# Mutations at the interface between a nanobody and a Sphingomonas DUF6894 protein

The surface covered by the nanobody comprised one face of a helix and the neighbouring strands of a DUF6894 domain-containing protein from Sphingomonas. All structures were modelled, and every effect on binding is a prediction drawn from them rather than a measurement.

Target: MLRYFFYIRDGQTFVDLQGTELADIHAAKREAVQFAGHLLSDQPDTAWDGTKWVLRVTDANDLTLFSLTFFATDGAVNCH

Starting nanobody: EVQLVESGGGLVQAGGSLRLSCVASGITLSGLYLAWYRQPPGNERDWVATIFNNIILYADSVKGRFTVSRDNAKNTLYLQMNSLEPEDTATYYCWDGTNKIWGQGTLVTVSS

Predicted structure:
Amino acid sequence: MLRYFFYIRDGQTFVDLQGTELADIHAAKREAVQFAGHLLSDQPDTAWDGTKWVLRVTDANDLTLFSLTFFATDGAVNCH
Amino acid sequence: EVQLVESGGGLVQAGGSLRLSCVASGITLSGLYLAWYRQPPGNERDWVATIFNNIILYADSVKGRFTVSRDNAKNTLYLQMNSLEPEDTATYYCWDGTNKIWGQGTLVTVSS
């Protein structure tokens, strides 16, 4: 069991002060994807505010173990 | 049949504490994406805190003052609110983001 810390930056900062014990990094990645899916579904406008949505996962020493990045762009249009 | 019922709201002076409860019936809270939201008078609903499995996140405005917990034996989600400020005045809602179910809300009023 290792303790994993989850952080989100997309114009609103979410800080995980408590951390989560999970069996291994594969479990942490599964939790991260499931959590990100729910959070984006819950706050769908965050994908369109013009910045990357990044879920960063660290160990207890603030070492980044992996991150998820969600990025939405408008289609190209011809300007006059 | 599925219901989330919030309770524990009330009038409290600034600096005070309240503990909100959200009791679920018809569903089991374990494993669900659950959140607390609040709607200040005349404003939009704002996110407060989220719990998913053992992942807990807080909005910056409540971080260090509010604590979310879940008691699976009682099928209840809690929000412990300490060091309350007048800006915390709102109707607080329990949200099940997995099944897309809102509670009916409980009013918290913080007086100066």

Residues are numbered sequentially along each chain, without an antibody numbering scheme. Initially, binder I55 and L57 in CDR2 lay on a hydrophobic patch formed by target F6, I8, F14 and F35, while binder Y33, F52 and W95 met the helix. Each variant was built on the working design, the best obtained up to that point, and compared with it. All mutations were in the binder.

## CDR2 at the strands and CDR3 at the helix

Y58Q and A59L altered neighbouring CDR2 residues: Y58 grazed target F14, and A59 had no lasting contact. Judged against the starting design, the pair conferred greatly improved predicted binding, and it became the working design. Q58 formed a backbone-to-backbone hydrogen bond with target V15, binder D60 formed another with target T13, and L59 rested on target Q12 and F14. This suggested strand-like pairing reinforced by hydrophobic contact from the leucine.

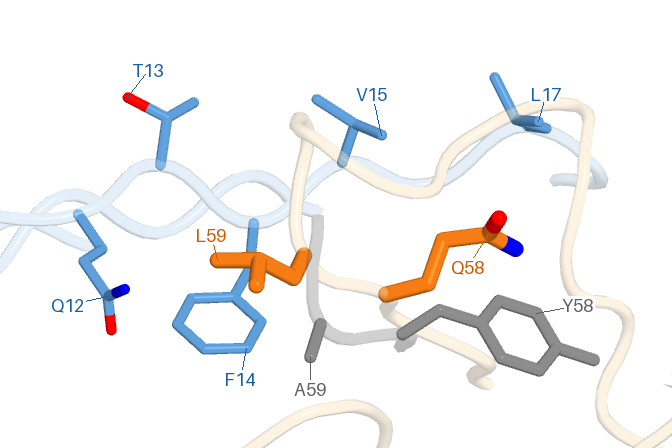
Y58Q and A59L beside target Q12, F14 and V15, with old side chains in gray, new ones in orange and target residues in blue. Throughout, dashed lines are the polar contacts of just the one model drawn; the description keeps to bonds found in a majority of the models.

G97Q added a side chain in CDR3, where the glycine only brushed target H38 and D42. The resulting binder was predicted to grip the target about as firmly as before and was not kept. Q97 hydrogen-bonded to both residues, but binder K100 lost its hydrogen bond to target S41 and its salt bridge to target D42. Gains and losses may have cancelled.

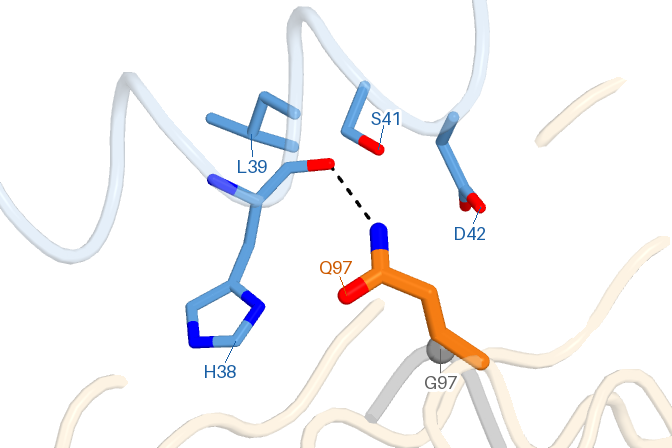
G97Q near target H38, S41 and D42.

## The hydrophobic patch and adjoining helix

L57N replaced the leucine that contacted target F6, I8, F14, D16 and F35. Modelling suggested much poorer binding, and the mutation was discarded. No reliable bound arrangement emerged, so contacts could not be assigned. An amide is similar to leucine in size, but burying it among largely nonpolar residues probably cost too much.

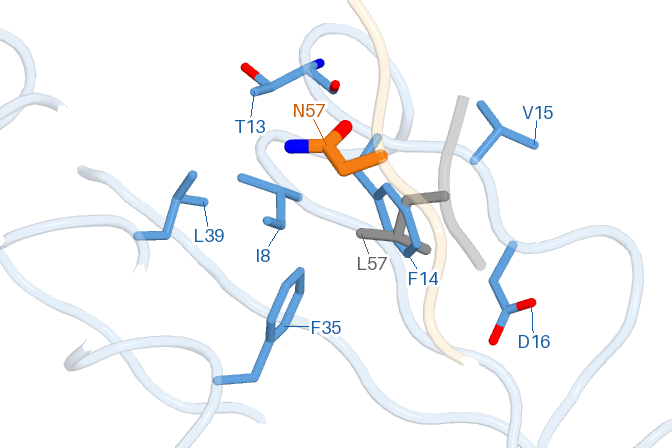
L57N among target I8, F14 and F35.

I56H and L57T changed the same leucine and its neighbour I56, which lightly touched target V15, D16 and Q18. This variant was predicted to associate about as readily as the working design, which was retained. T57 reached only target I8 and F35, while H56 lay against target Q18 and hydrogen-bonded to it. Threonine's methyl group may have preserved some hydrophobic contact, with the histidine possibly making up the remainder.

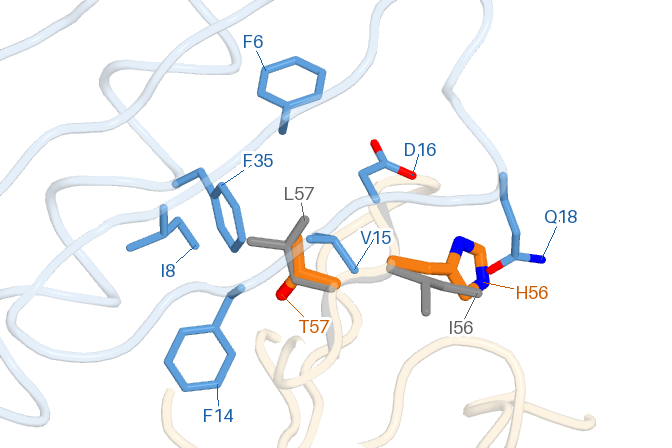
I56H and L57T with target I8, Q18 and F35.

Y33L and G97I combined changes in CDR1 and CDR3. Y33 had lain against target F35, H38 and L39 and hydrogen-bonded to target D42, which G97 skimmed. The pair conferred essentially no change in predicted binding and was set aside. L33 kept the contacts with F35, H38 and L39 but could not form the hydrogen bond, and I97 leaned on D42. Tyrosine thus appeared replaceable, at least in this combination.

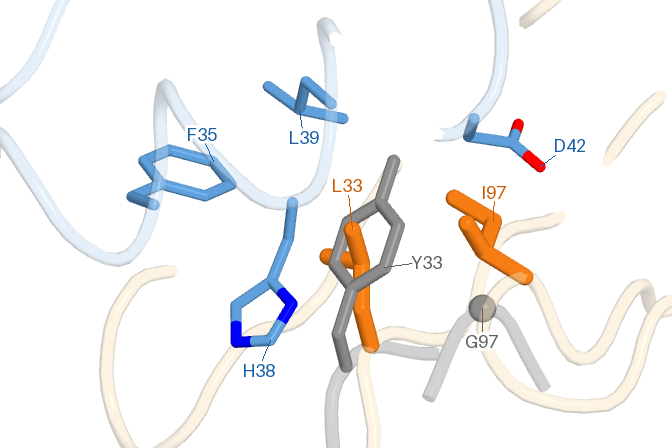
Y33L and G97I facing target F35, H38, L39 and D42.

I55F and G97A enlarged I55, which sat against target F6, T20 and F35, and the glycine near target H38 and D42. They yielded a binder expected to hold the target far less firmly and were dropped. F55 met target F6, E31 and F35, but the nanobody shifted: binder Y33 lost its bond to target D42, and binder W47 left target F14 and L39. The ring may have been too bulky, although an effect of the alanine was not excluded.

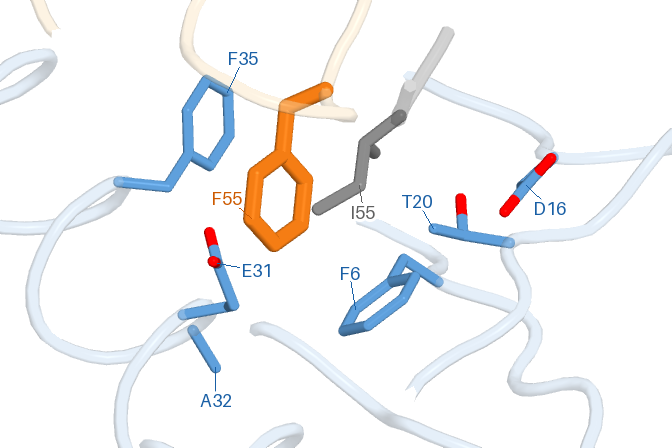
I55F beside target F6, E31 and F35.

## The strand edge and CDR1

Q58Y restored the original tyrosine in place of the glutamine whose backbone bonded to target V15. The computation suggested much poorer binding, so Q58 stayed. Y58 made no persistent contact, and binder D60 no longer rested on target T13 and V15. L59 alone was evidently insufficient to secure this edge in the presence of Y58 and I56.

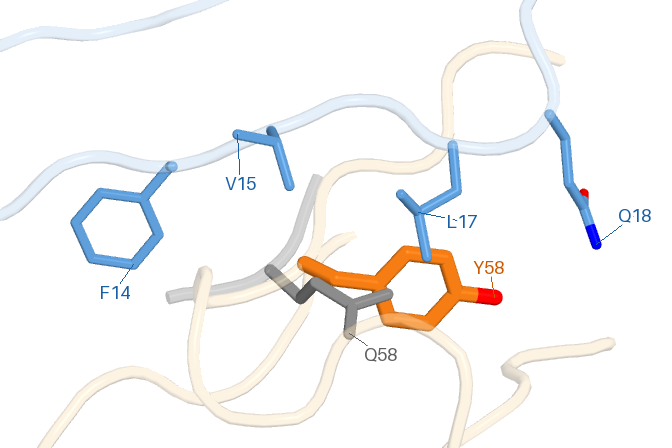
Q58Y alongside target F14, V15 and L17.

Y33H placed a smaller ring where the tyrosine contacted target F35, H38, L39 and D42. The variant was predicted to associate more readily and became the working design. H33 kept the hydrogen bond to D42 and the contact with H38, but gave up F35 and L39. A compact hydrogen-bond donor may suit this polar part of the helix, although the contacts alone did not explain the gain.

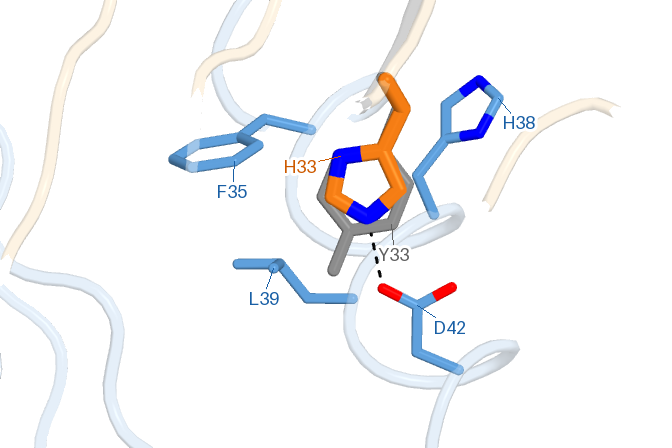
Y33H opposite target H38 and D42.

I56H and Q58Y were then combined, replacing the isoleucine that grazed target V15, D16 and Q18 and the glutamine paired with V15. Together they conferred improved predicted binding, and both were carried forward. Y58 now maintained the backbone bond, binder L57 gained contact with target V15, and H56 only skirted target V15, D16 and L17. Since Q58Y alone had been unfavourable, its effect apparently depended on context, perhaps on H56 or the newly adopted H33.

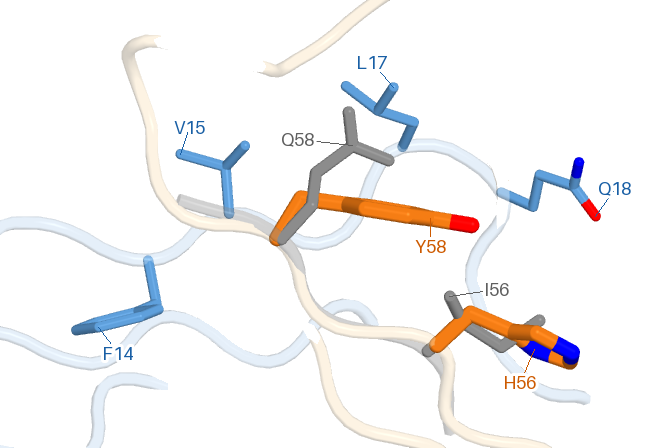
I56H and Q58Y along target V15, L17 and Q18.

## The flanks of the interface

N54T and G97H changed N54, which had a backbone hydrogen bond with target T20, and G97, which just reached target D42. The binder was predicted to grip less firmly and was not retained. T54 added a hydrogen bond to T20, and H97 bonded to target H38 and D42. However, binder H33 lost D42 and binder K100 lost target S41, suggesting that H97 displaced existing partners of the helix.

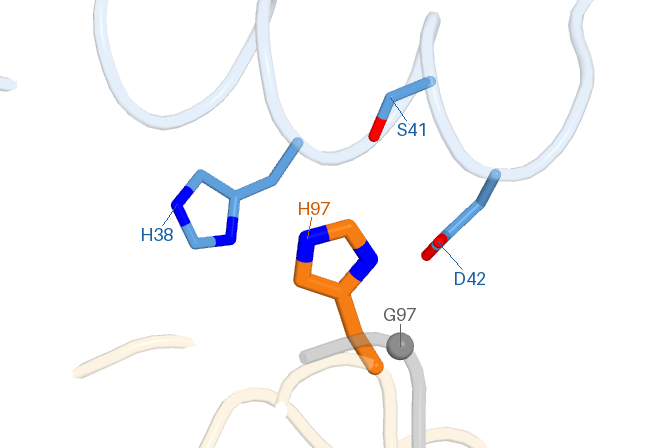
G97H near target H38, S41 and D42.

H56R and L59Y replaced the histidine loosely adjoining target V15, D16 and L17 and the leucine resting on target Q12 and F14. Modelling pointed to poorer binding, and neither was adopted. R56 lay against target Q18, while Y59 kept the leucine's partners. The contacts offered no clear explanation for the decline.

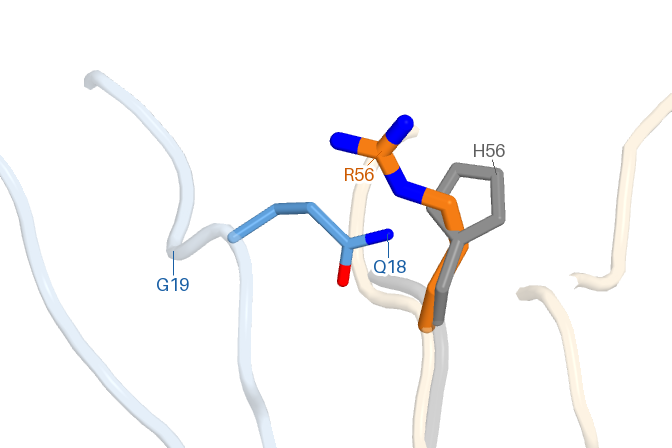
H56R beside target Q18 and G19.

G97H was next made alone, at the glycine bordering target D42. The variant was predicted to associate far less readily and was rejected; it had no dependable bound model. The histidine was therefore a plausible cause of the earlier decline with N54T. Because glutamine and isoleucine had been tolerated in designs without H33, the difficulty may have been the rigid ring or competition with H33, rather than the loss of glycine itself.

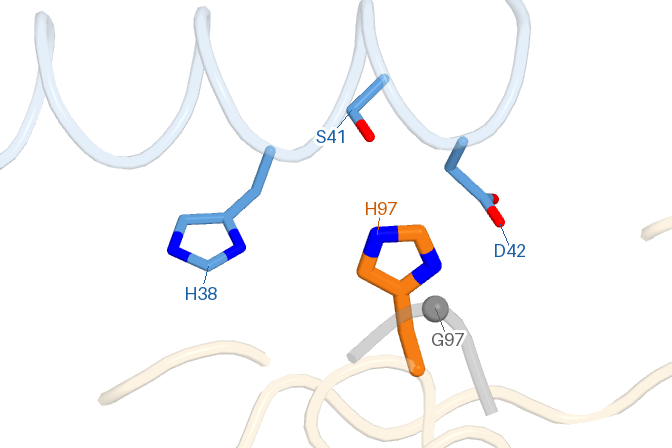
G97H with target H38, S41 and D42.

I55L and Y58G altered the isoleucine on target F6 and F35 and the tyrosine paired with target V15. Relative to the working design, they conferred greatly diminished predicted binding and were discarded. L55 kept both partners and added target T20, and G58 retained the backbone bond. Glycine may have made the paired segment too flexible, or leucine may have fitted less well; the effects were not separated.

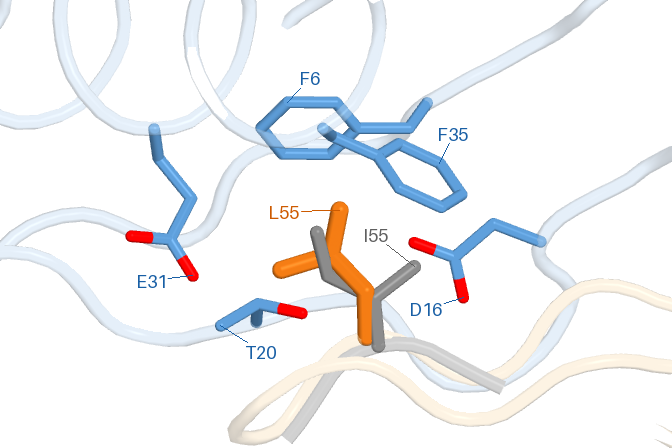
I55L next to target F6, T20 and F35.

## CDR1 and CDR2 across the helix and strands

G31T and F52Y changed a CDR1 glycine with no stable contact and a CDR2 phenylalanine lying on target Q34, F35 and H38. They yielded a binder expected to grip more firmly, which became the working design. Y52 stayed on F35 and H38 and gained a hydrogen bond to H38, as did binder L32 a packing contact. The added hydroxyl was a plausible contributor, although T31, still away from the target, might have helped shape CDR1.

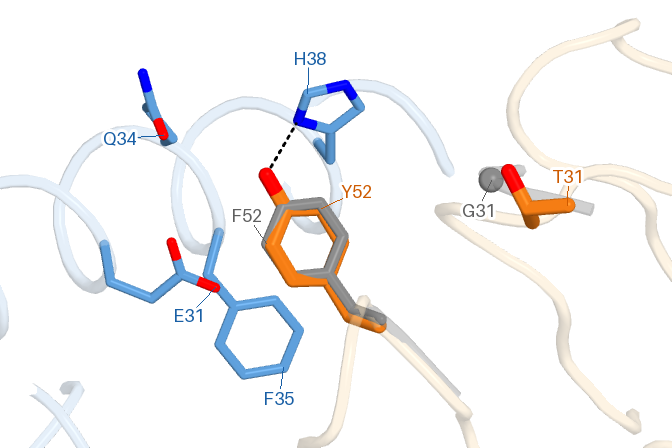
G31T and F52Y near target Q34, F35 and H38.

N53L and N54Y replaced asparagines that hydrogen-bonded to target E31 and, through a backbone bond, target T20. The prediction was poorer binding, so both asparagines remained. L53 and Y54 only grazed those residues, and binder Y52 lost its bond to target H38. Larger, more hydrophobic side chains seemed ill suited to this polar rim.

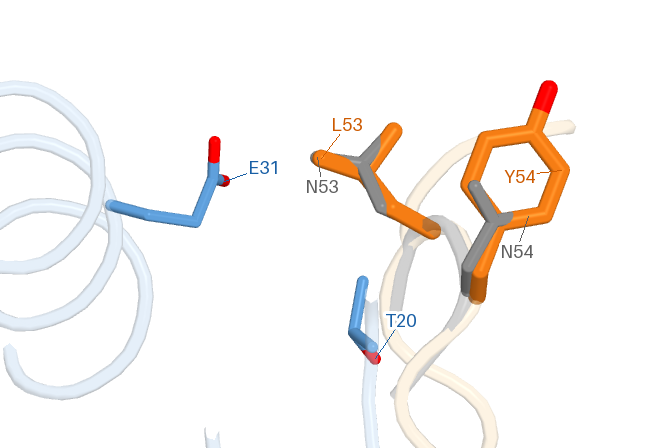
N53L and N54Y facing target T20 and E31.

Y58N shortened the residue whose backbone paired with target V15. The variant was predicted to associate less readily, and Y58 was kept. N58 preserved the backbone bond, so the contacts did not account for the loss. Like glycine, asparagine favours extended strands less than tyrosine or glutamine does, which may have mattered.

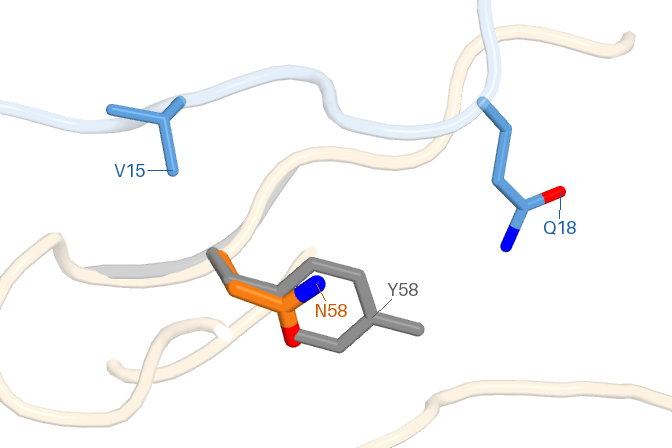
Y58N beside target V15 and Q18.

## Requirements of the target surface

The best design overall carried G31T, Y33H, F52Y, I56H and A59L, with position 58 returned to tyrosine. Its interface was modelled with confidence, and its predicted binding was far better than that of the starting nanobody.

Final nanobody: EVQLVESGGGLVQAGGSLRLSCVASGITLSTLHLAWYRQPPGNERDWVATIYNNIHLYLDSVKGRFTVSRDNAKNTLYLQMNSLEPEDTATYYCWDGTNKIWGQGTLVTVSS

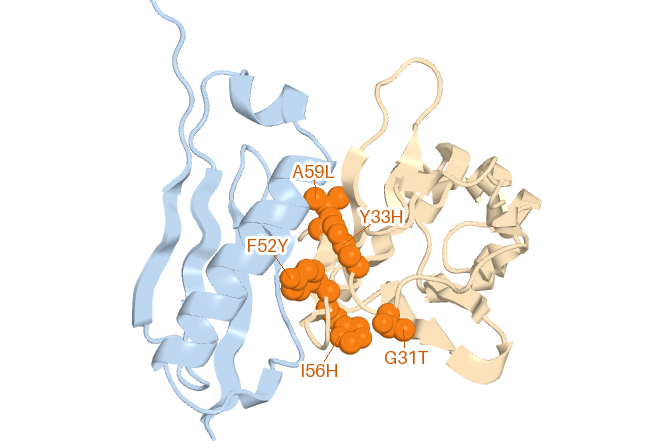
The whole final complex, with the target in pale blue, the binder in pale orange and side chains differing from the start as orange spheres.

The predictions favoured aliphatic binder residues, I55 and L57, on the patch around target F6, I8, F14 and F35, flanked by binder W47 and L59. They also favoured backbone pairing of binder positions 58 and 60 with target V15 and T13, with glutamine at 58 beside I56, or tyrosine in designs carrying H56 and H33. Along the helix, the preferred binder residues were hydrogen-bonding side chains: H33 and W95 for target D42, Y52 for target H38, N53 for target E31 and K100 for target S41.

The models argued against asparagine at binder positions 57 or 58 and histidine at 97, where no replacement improved on glycine. Changes to I55, glycine at 58, hydrophobic residues at 53 and 54, and R56 with Y59 also fared poorly, though only in paired mutations. Added hydrogen bonds brought no predicted benefit when they displaced those already holding the helix.